# Side-chain replacements in a nanobody against a plasmid stabilization protein

An aspartate at the end of a strand, its charge met by arginines from the binder, marks the site considered here on a plasmid stabilization protein from Campylobacterota. The binder is a nanobody, and every structure and effect on binding described below is computed rather than measured.

Target sequence: MNIEKSKDYERTFKRITKRYILTCENIESTIELFKTDSSNQKLQFKKIQCKHDKNRHSIRIPNTQYRILISIDENVAVLQCICDHDEYSMRNKRC

Starting nanobody: QVQLVESGGALVQPGGSLRLSCAASGFTFSLNNMRWYRQAPGKEREWVATIFHIDGIKAYEDSVKGRFTISRDDARNTVYLQMNSLKPEDTAVYYCAKRRSPGGGSGGPLSWGQGTQVTVSS

Modelled complex:
């Protein structure tokens, strides 16, 4: 699985870690768990119906309200944001 | 009907450069991720590069990173592969491809072009 990061992901990662909302370790361990065991129940990995991105998925950062939006196509996963509940709902409502 | 037509394959010397093009028609190009594969004689077809439509993110197989660049022009319905620092090991038929049905997930069928031959030899 090749992991790529969008500019939106990098921006949300910086905001969340600079404000001490989540640690780099919390986020990076979640990504590593996804790479090794994507069916793990703590991730709540799911496909999202999205008109303009047919490859949209999400994973939960365990024990938090945060999700990582991901676009996945075969062996490539693009991390698109780290999103709280409100941003997650907004990005998926009109996608 | 989906059509993918590769061009630009040639015989080049090691260290040389080549640009492949893939003209696409019969589908909404701007909603599709595009990819290159290659197949050397007697080998299985292998993934080379992908470009995502939604944010233009590019991904490469390890042996071509830093040497190859995938790009797309949505106005011309064309995907490109710029290949620099070519090696004899890059000798293959190069195919552009798209997933037949966008969002079909991993393992869904791909639509392929006819391929273009790249030969790297002195």
């Amino acid at each position: 699985m090749n992991i790529e990061k969008s500019k939106d992901y990098e921006r949300t990662f910086k905001r969340i870690t600079k404000r001490y909302i989540l640690t780099c370790e919390n986020i990076e361990s979640t990504i590593e768990l996804f790479k090794t065991d994507s069916s793990n129940q703590k991730l709540q990995f799911k496909k999202i119906q999205c008109k303009h991105d047919k490859n949209r998925h999400s994973i939960r950062i365990p024990n938090t309200q945060y999700r990582i939006l991901i676009s996945i196509d075969e062996n490539v996963a693009v991390l698109q944001c780290i999103c709280d509940h409100d941003e997650y709902s907004m990005r998926n409502k009109r996608c | 009907q989906v059509q993918l037509v590769e061009s630009g394959g040639a015989l080049v010397q090691p260290g040389g450069s080549l640009r492949l093009s893939c003209a696409a028609s019969g589908f909404t190009f701007s909603l599709n991720n595009m990819r290159w594969y290659r197949q050397a004689p007697g080998k299985e077809r292998e993934w080379v590069a992908t470009i995502f439509h939604i944010d233009g993110i590019k991904a490469y197989e390890d042996s071509v990173k830093g040497r190859f660049t995938i790009s797309r022009d949505d106005a011309r319905n064309t995907v490109y592969l710029q290949m620099n620092s070519l090696k004899p090991e890059d000798t293959a038929v190069y195919y552009c491809a798209k997933r037949r049905s966008p969002g079909g997930g991993s393992g869904g069928p791909l639509s392929w072009g006819q391929g273009t031959q790249v030969t790297v030899s002195s």

Numbering is sequential along each chain and follows no antibody scheme. The aspartate, target D73, initially forms salt bridges with binder R35 and R99 and a hydrogen bond with binder N33. Nearby, CDR2 lies across strands carrying target E4, V76 and V78, while CDR3 reaches loop residues K47 and K54 of the target. Each candidate is made from the running best and ranked against it.

## I57V/S106P

The I57V/S106P candidate is predicted to bind more tightly than the starting design. In CDR2, valine keeps the contacts of isoleucine with target E4, S6 and V78. In CDR3, proline grazes target E74, where serine had no steady partner, and may stiffen the loop. These small differences do not clearly explain the gain. Both replacements are carried forward.

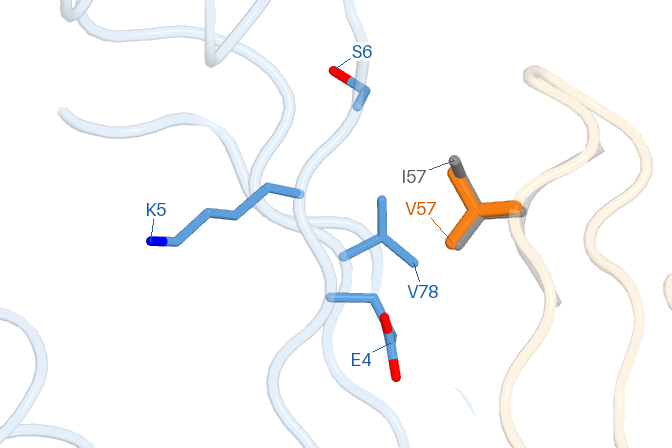
I57V beside target E4, S6 and V78, with the old side chain gray, the new one orange and target residues blue. Only one of the repeated predictions is pictured each time, with dashes for its possible hydrogen bonds; the description keeps to bonds found in a majority of the models.

## A59L/G104L

For A59L/G104L, the computed verdict is a severely impaired binder. A59 in CDR2 rests against target E4 and V76, whereas G104 in CDR3 has no lasting contact. The candidate cannot be placed reliably on the target, perhaps because leucine crowds position 59, although the loop replacement may contribute.

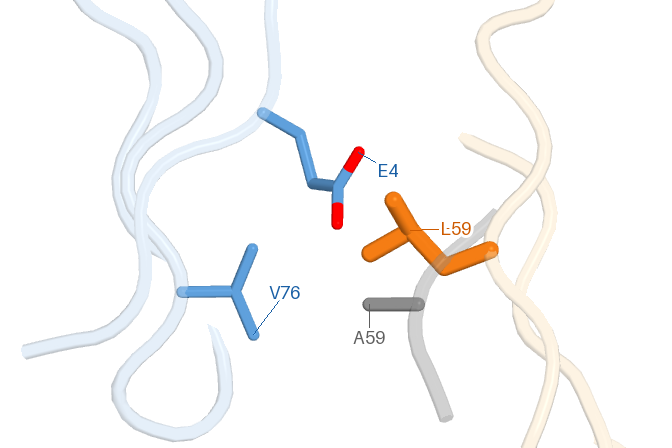
A59L with target E4 and V76.

## H53Y/V57I

Built from the running best, H53Y/V57I is predicted to be much the weaker binder. Binder H53 only brushed target H52, and V57 lay against target E4, S6 and V78. No dependable pose remains. Since the starting design accommodates isoleucine at 57, tyrosine is the likelier cause, though it is not tested alone.

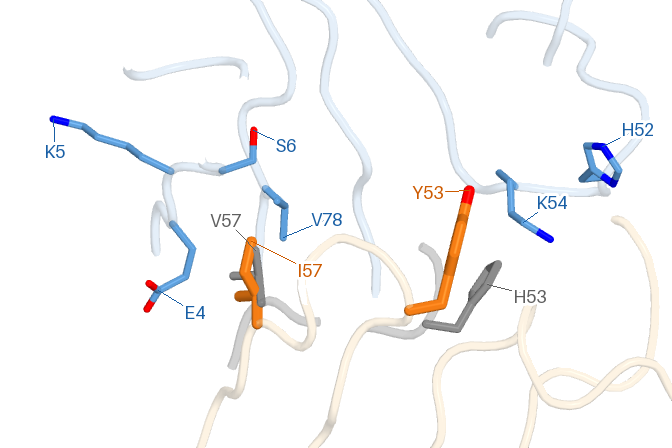
H53Y and V57I with target E4, S6, H52 and V78.

## N33D/I54V

As a result of N33D/I54V, much predicted affinity is lost. N33 in CDR1 hydrogen-bonded to target D73, while I54 in CDR2 skimmed target H52, D53 and Q80. The new complex is uncertain. Losing the amide may matter, and aspartate would also bring like charges together at target D73.

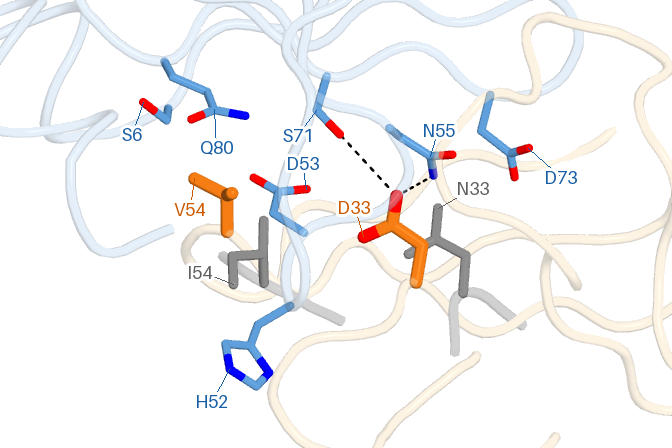
N33D and I54V with target H52, D53, D73 and Q80.

## N33L/F52P

The N33L/F52P candidate is expected to bind far more loosely than the running best, and its placement is unresolved. Leucine cannot reproduce the hydrogen bond to target D73. Proline removes the CDR2 aromatic ring that covered target S71, D73, V76 and V78, and may distort the backbone. Either replacement could suffice.

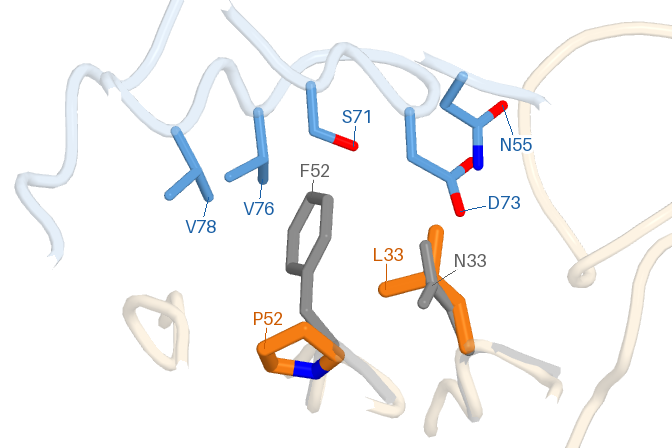
N33L and F52P laid onto the earlier pose, near target S71, D73, V76 and V78.

## N33G/D55L

The prediction for N33G/D55L is a greatly impaired binder, with no trustworthy pose. Glycine deletes the amide that bonded to target D73, and leucine puts a hydrocarbon where binder D55 met the polar target S6. Both changes plausibly cost polar complementarity.

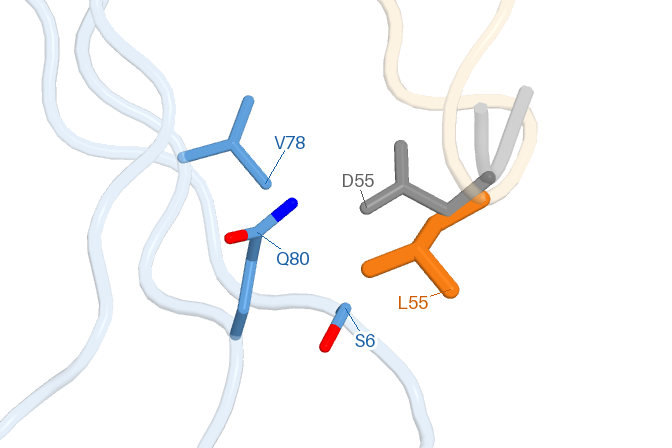
D55L with target S6, V78 and Q80.

## F52R

Derived from the running best, F52R is modelled as a far weaker binder. Phenylalanine lay across target S71, D73, V76 and V78, and with arginine no convincing complex forms. Although arginine could in principle pair with the aspartate, this single replacement suggests that the valine-lined surface prefers a nonpolar ring to a flexible, charged chain.

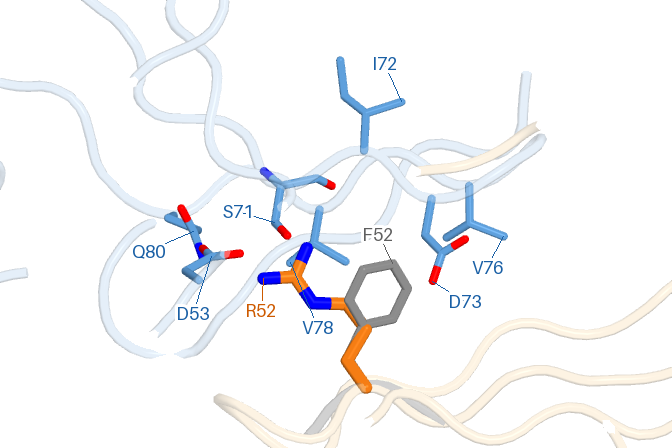
F52R laid onto the earlier pose, near target S71, D73, V76 and V78.

## P102W/G103L

With P102W/G103L, computed affinity falls steeply. In CDR3, P102 lightly met target K54, and the G103 backbone hydrogen-bonded to target K47. The candidate has no settled position on the target. Proline and glycine may support a loop shape that bulky residues cannot maintain.

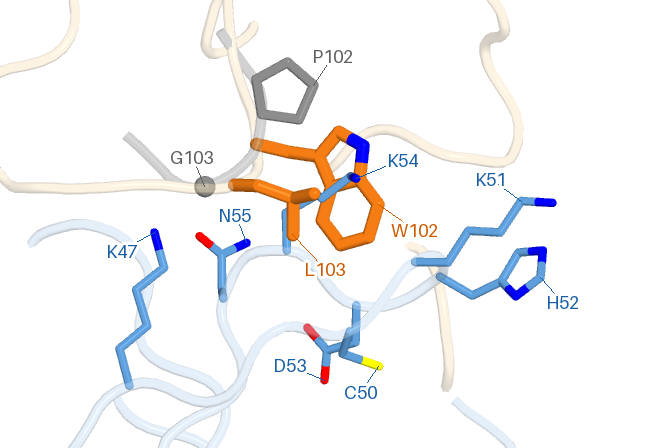
P102W and G103L laid onto the earlier pose, near target K47, K54 and N55.

## V57N/A59Y

V57N/A59Y is predicted to be far looser than the running best, and yields no reliable pose. Binder V57 and A59 together covered target E4, S6, V76 and V78. Asparagine may suit the nonpolar part of this patch poorly, and tyrosine may be too large for the space that alanine occupied.

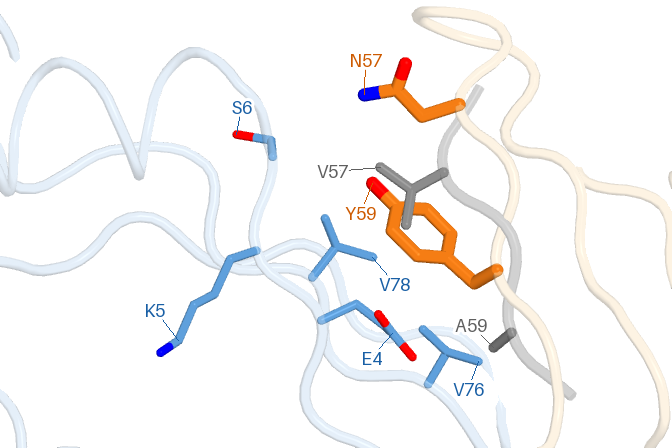
V57N and A59Y with target E4, S6, V76 and V78.

## A59V/P106Y

For A59V/P106Y, the modelled verdict is strong impairment, with the binding geometry left uncertain. Valine adds a branch where alanine met target E4 and V76, and tyrosine replaces a proline that only grazed target E74. Even modest bulk at 59 may be unwelcome, but the replacements cannot be separated.

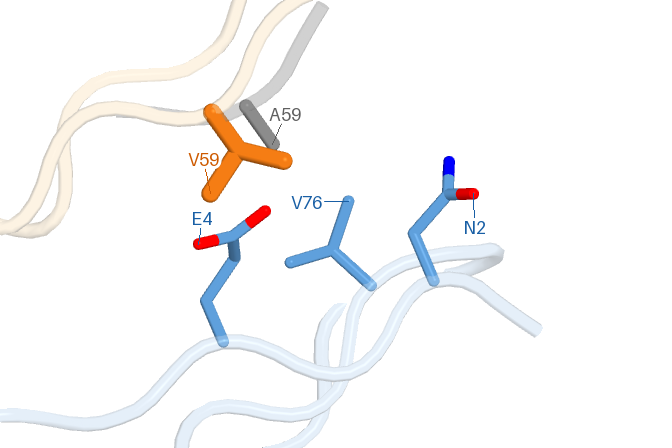
A59V with target N2, E4 and V76.

## N33S/H53F

Made from the running best, N33S/H53F is expected to be much the weaker binder, and finds no credible placement. Serine is polar but may be too short to preserve the hydrogen bond of binder N33 to target D73. Phenylalanine also removes the polarity of binder H53, which lay at the edge of contact with target H52.

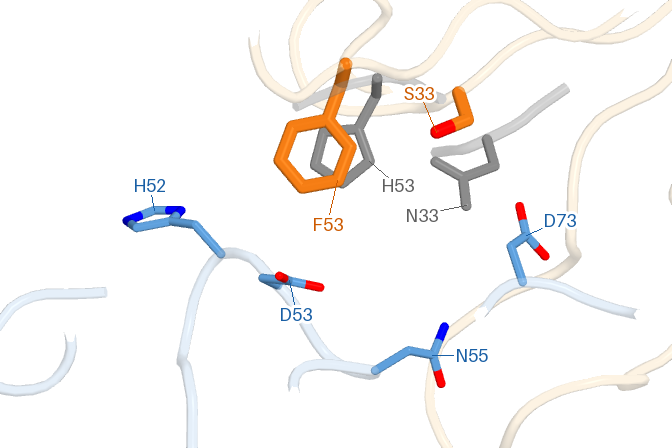
N33S and H53F with target H52, D53, N55 and D73.

## T50F

As a result of T50F, predicted affinity is gained. Threonine at this CDR2 position made no steady contact, whereas phenylalanine reaches target D73 and V76, probably filling vacant space. Binder F52 gives up those same residues and meets target Q80, while framework W47 loses target N75. New hydrogen bonds join binder R35 to target N75 and the binder G103 backbone to target N55. T50F joins the running best.

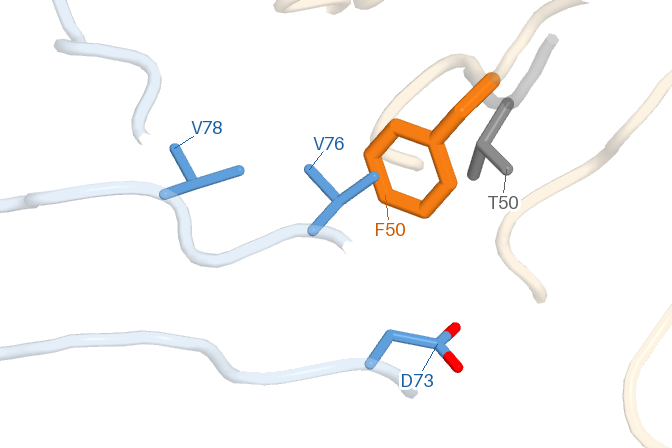
T50F with target D73, V76 and V78.

## P102H/P106R

The P102H/P106R candidate is predicted to bind more loosely than the running best. P102 rested on target K54 and P106 skimmed target E74, but neither new residue holds a contact. Binder G103 loses its backbone hydrogen bonds to target K47 and N55, and binder L31 leaves target H52. One or both prolines may therefore help to position CDR3.

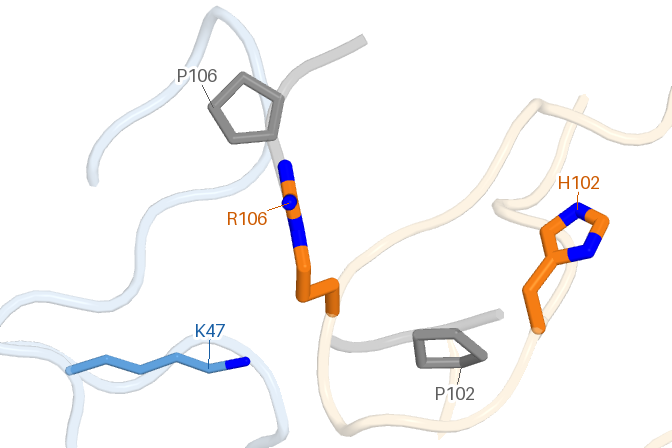
P102H and P106R near target K47, with the old binder laid onto the new pose.

## F52I/D55T

The computed verdict on F52I/D55T is a heavily impaired binder without a dependable pose. In the running best, F52 contacts target S71, V78 and Q80, while D55 has only marginal contact with target S6. Hydrophobicity without a flat ring may be insufficient at 52, although threonine could share responsibility.

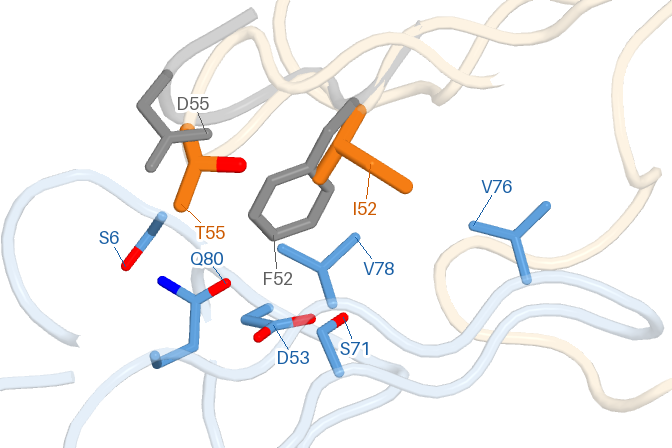
F52I and D55T laid onto the earlier pose, near target S6, S71, V78 and Q80.

## H53Q/R99Y

Built on the running best, H53Q/R99Y is predicted to be far weaker, and its pose is unresolved. Binder H53 hydrogen-bonded to the backbone of target H52, and R99 in CDR3 formed salt bridges with target D73 and E74. Tyrosine cannot supply that charge, a plausible cause that this pairing does not isolate.

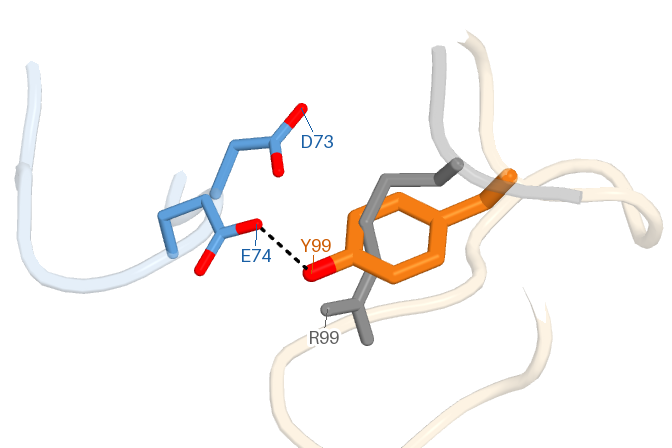
R99Y with target D73 and E74.

## A59S/G104S

With A59S/G104S, computed affinity rises greatly. S59 keeps the packing of alanine against target E4 and V76 and adds hydrogen bonds to target N2 and E4. The backbone of binder Y60 also bonds to target N2, binder W47 regains target N75, and binder R99 settles against target E74. S104, like glycine, has no steady partner. The contacts point to a small hydroxyl suiting position 59, though an indirect effect of S104 remains possible. Both replacements are carried forward.

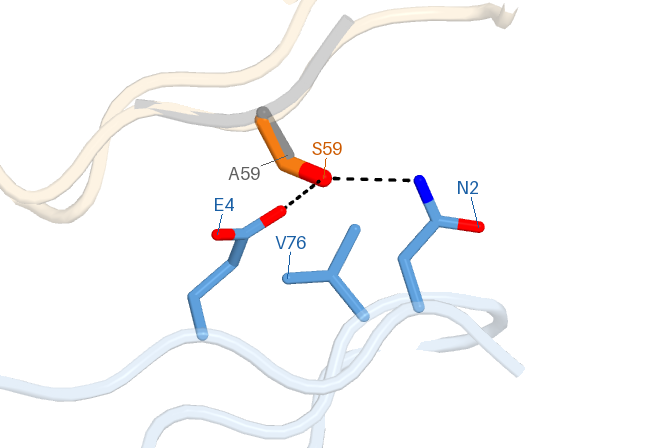
A59S with target N2, E4 and V76.

## F50Y/I54Y

F50Y/I54Y is expected to bind far more loosely than the running best. Y50 retains contact with target D73 and V76 and adds a hydrogen bond to D73, while Y54 extends from target D53 to H52. However, binder R35 loses its hydrogen bonds to target N75 and the D73 backbone, gaining a salt bridge to target E74, and binder L31 leaves target H52. The added contacts may displace a more favorable arrangement.

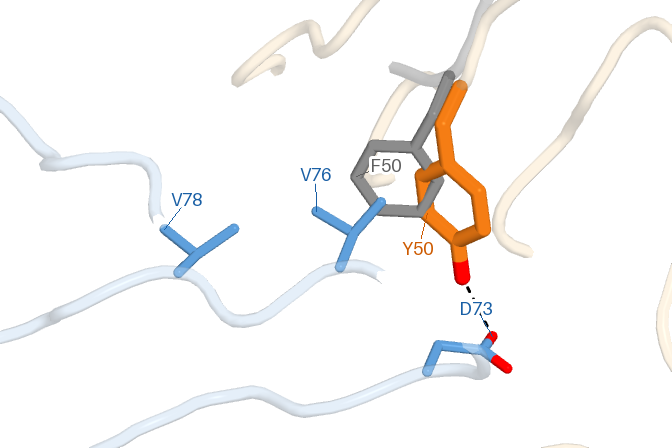
F50Y with target D73, V76 and V78.

## P102N

For P102N, the prediction is a severely impaired binder. Proline lay against target K54, whereas asparagine only brushes target K47 and K54. Binder R35 loses its hydrogen bonds to target N75 and the D73 backbone, and binder R99 no longer packs against that aspartate. These distant losses suggest that the rigid proline helps to seat the wider interface.

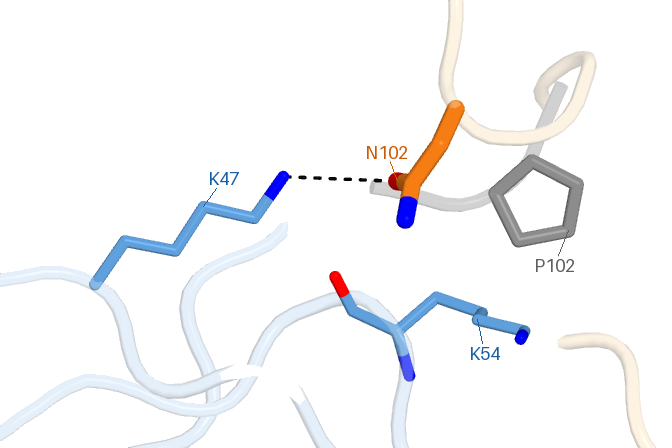
P102N near target K47 and K54, with the old binder laid onto the new pose.

## R35H/K58R

Derived from the running best, R35H/K58R is modelled as much the weaker binder. In CDR1, histidine hydrogen-bonds to target D73 and still touches E74, but lacks the salt bridge of arginine and its bond to target N75. Binder position 58 merely grazes target E4 with either residue. The pose shifts, and packing is lost between binder R99 and target D73 and E74, and between binder L31 and target H52. The shorter, largely neutral histidine is the more probable cause.

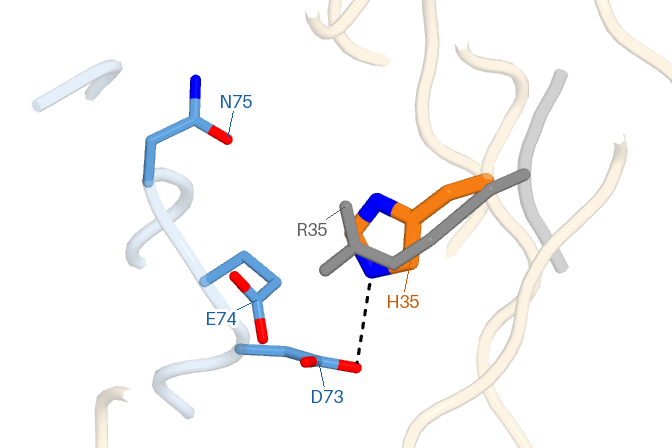
R35H with target D73, E74 and N75.

## T50F/I57V/A59S/G104S/S106P

The best design overall is the A59S/G104S candidate, which also carries I57V, S106P and T50F. It is predicted to bind far better than the start, and its interface is modelled with confidence.

Final sequence: QVQLVESGGALVQPGGSLRLSCAASGFTFSLNNMRWYRQAPGKEREWVAFIFHIDGVKSYEDSVKGRFTISRDDARNTVYLQMNSLKPEDTAVYYCAKRRSPGSGPGGPLSWGQGTQVTVSS

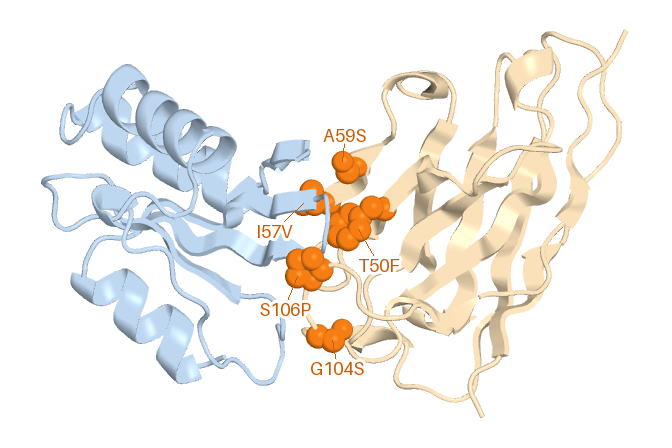
The final complex, with the target pale blue, the binder pale orange and side chains that differ from the start as orange spheres.

Around target D73 and E74, the predictions favor long, positive side chains at binder positions 35 and 99, with a neutral amide at 33. Over the strands bearing target V76 and V78, they favor nonpolar cover from binder W47, F50, F52 and V57. Beside target N2 and E4, they favor a small hydrogen-bonding residue, serine, at 59. In CDR3, they favor keeping P102 against target K54 and G103, whose backbone bonds to target K47 and N55.

The predictions disfavor arginine at 52 and asparagine at 102, each tested alone. Paired replacements argue, less directly, against bulk at 59, tyrosines at 50 and 54 together, changes to N33 or H53, and removal of either arginine facing the target's aspartate.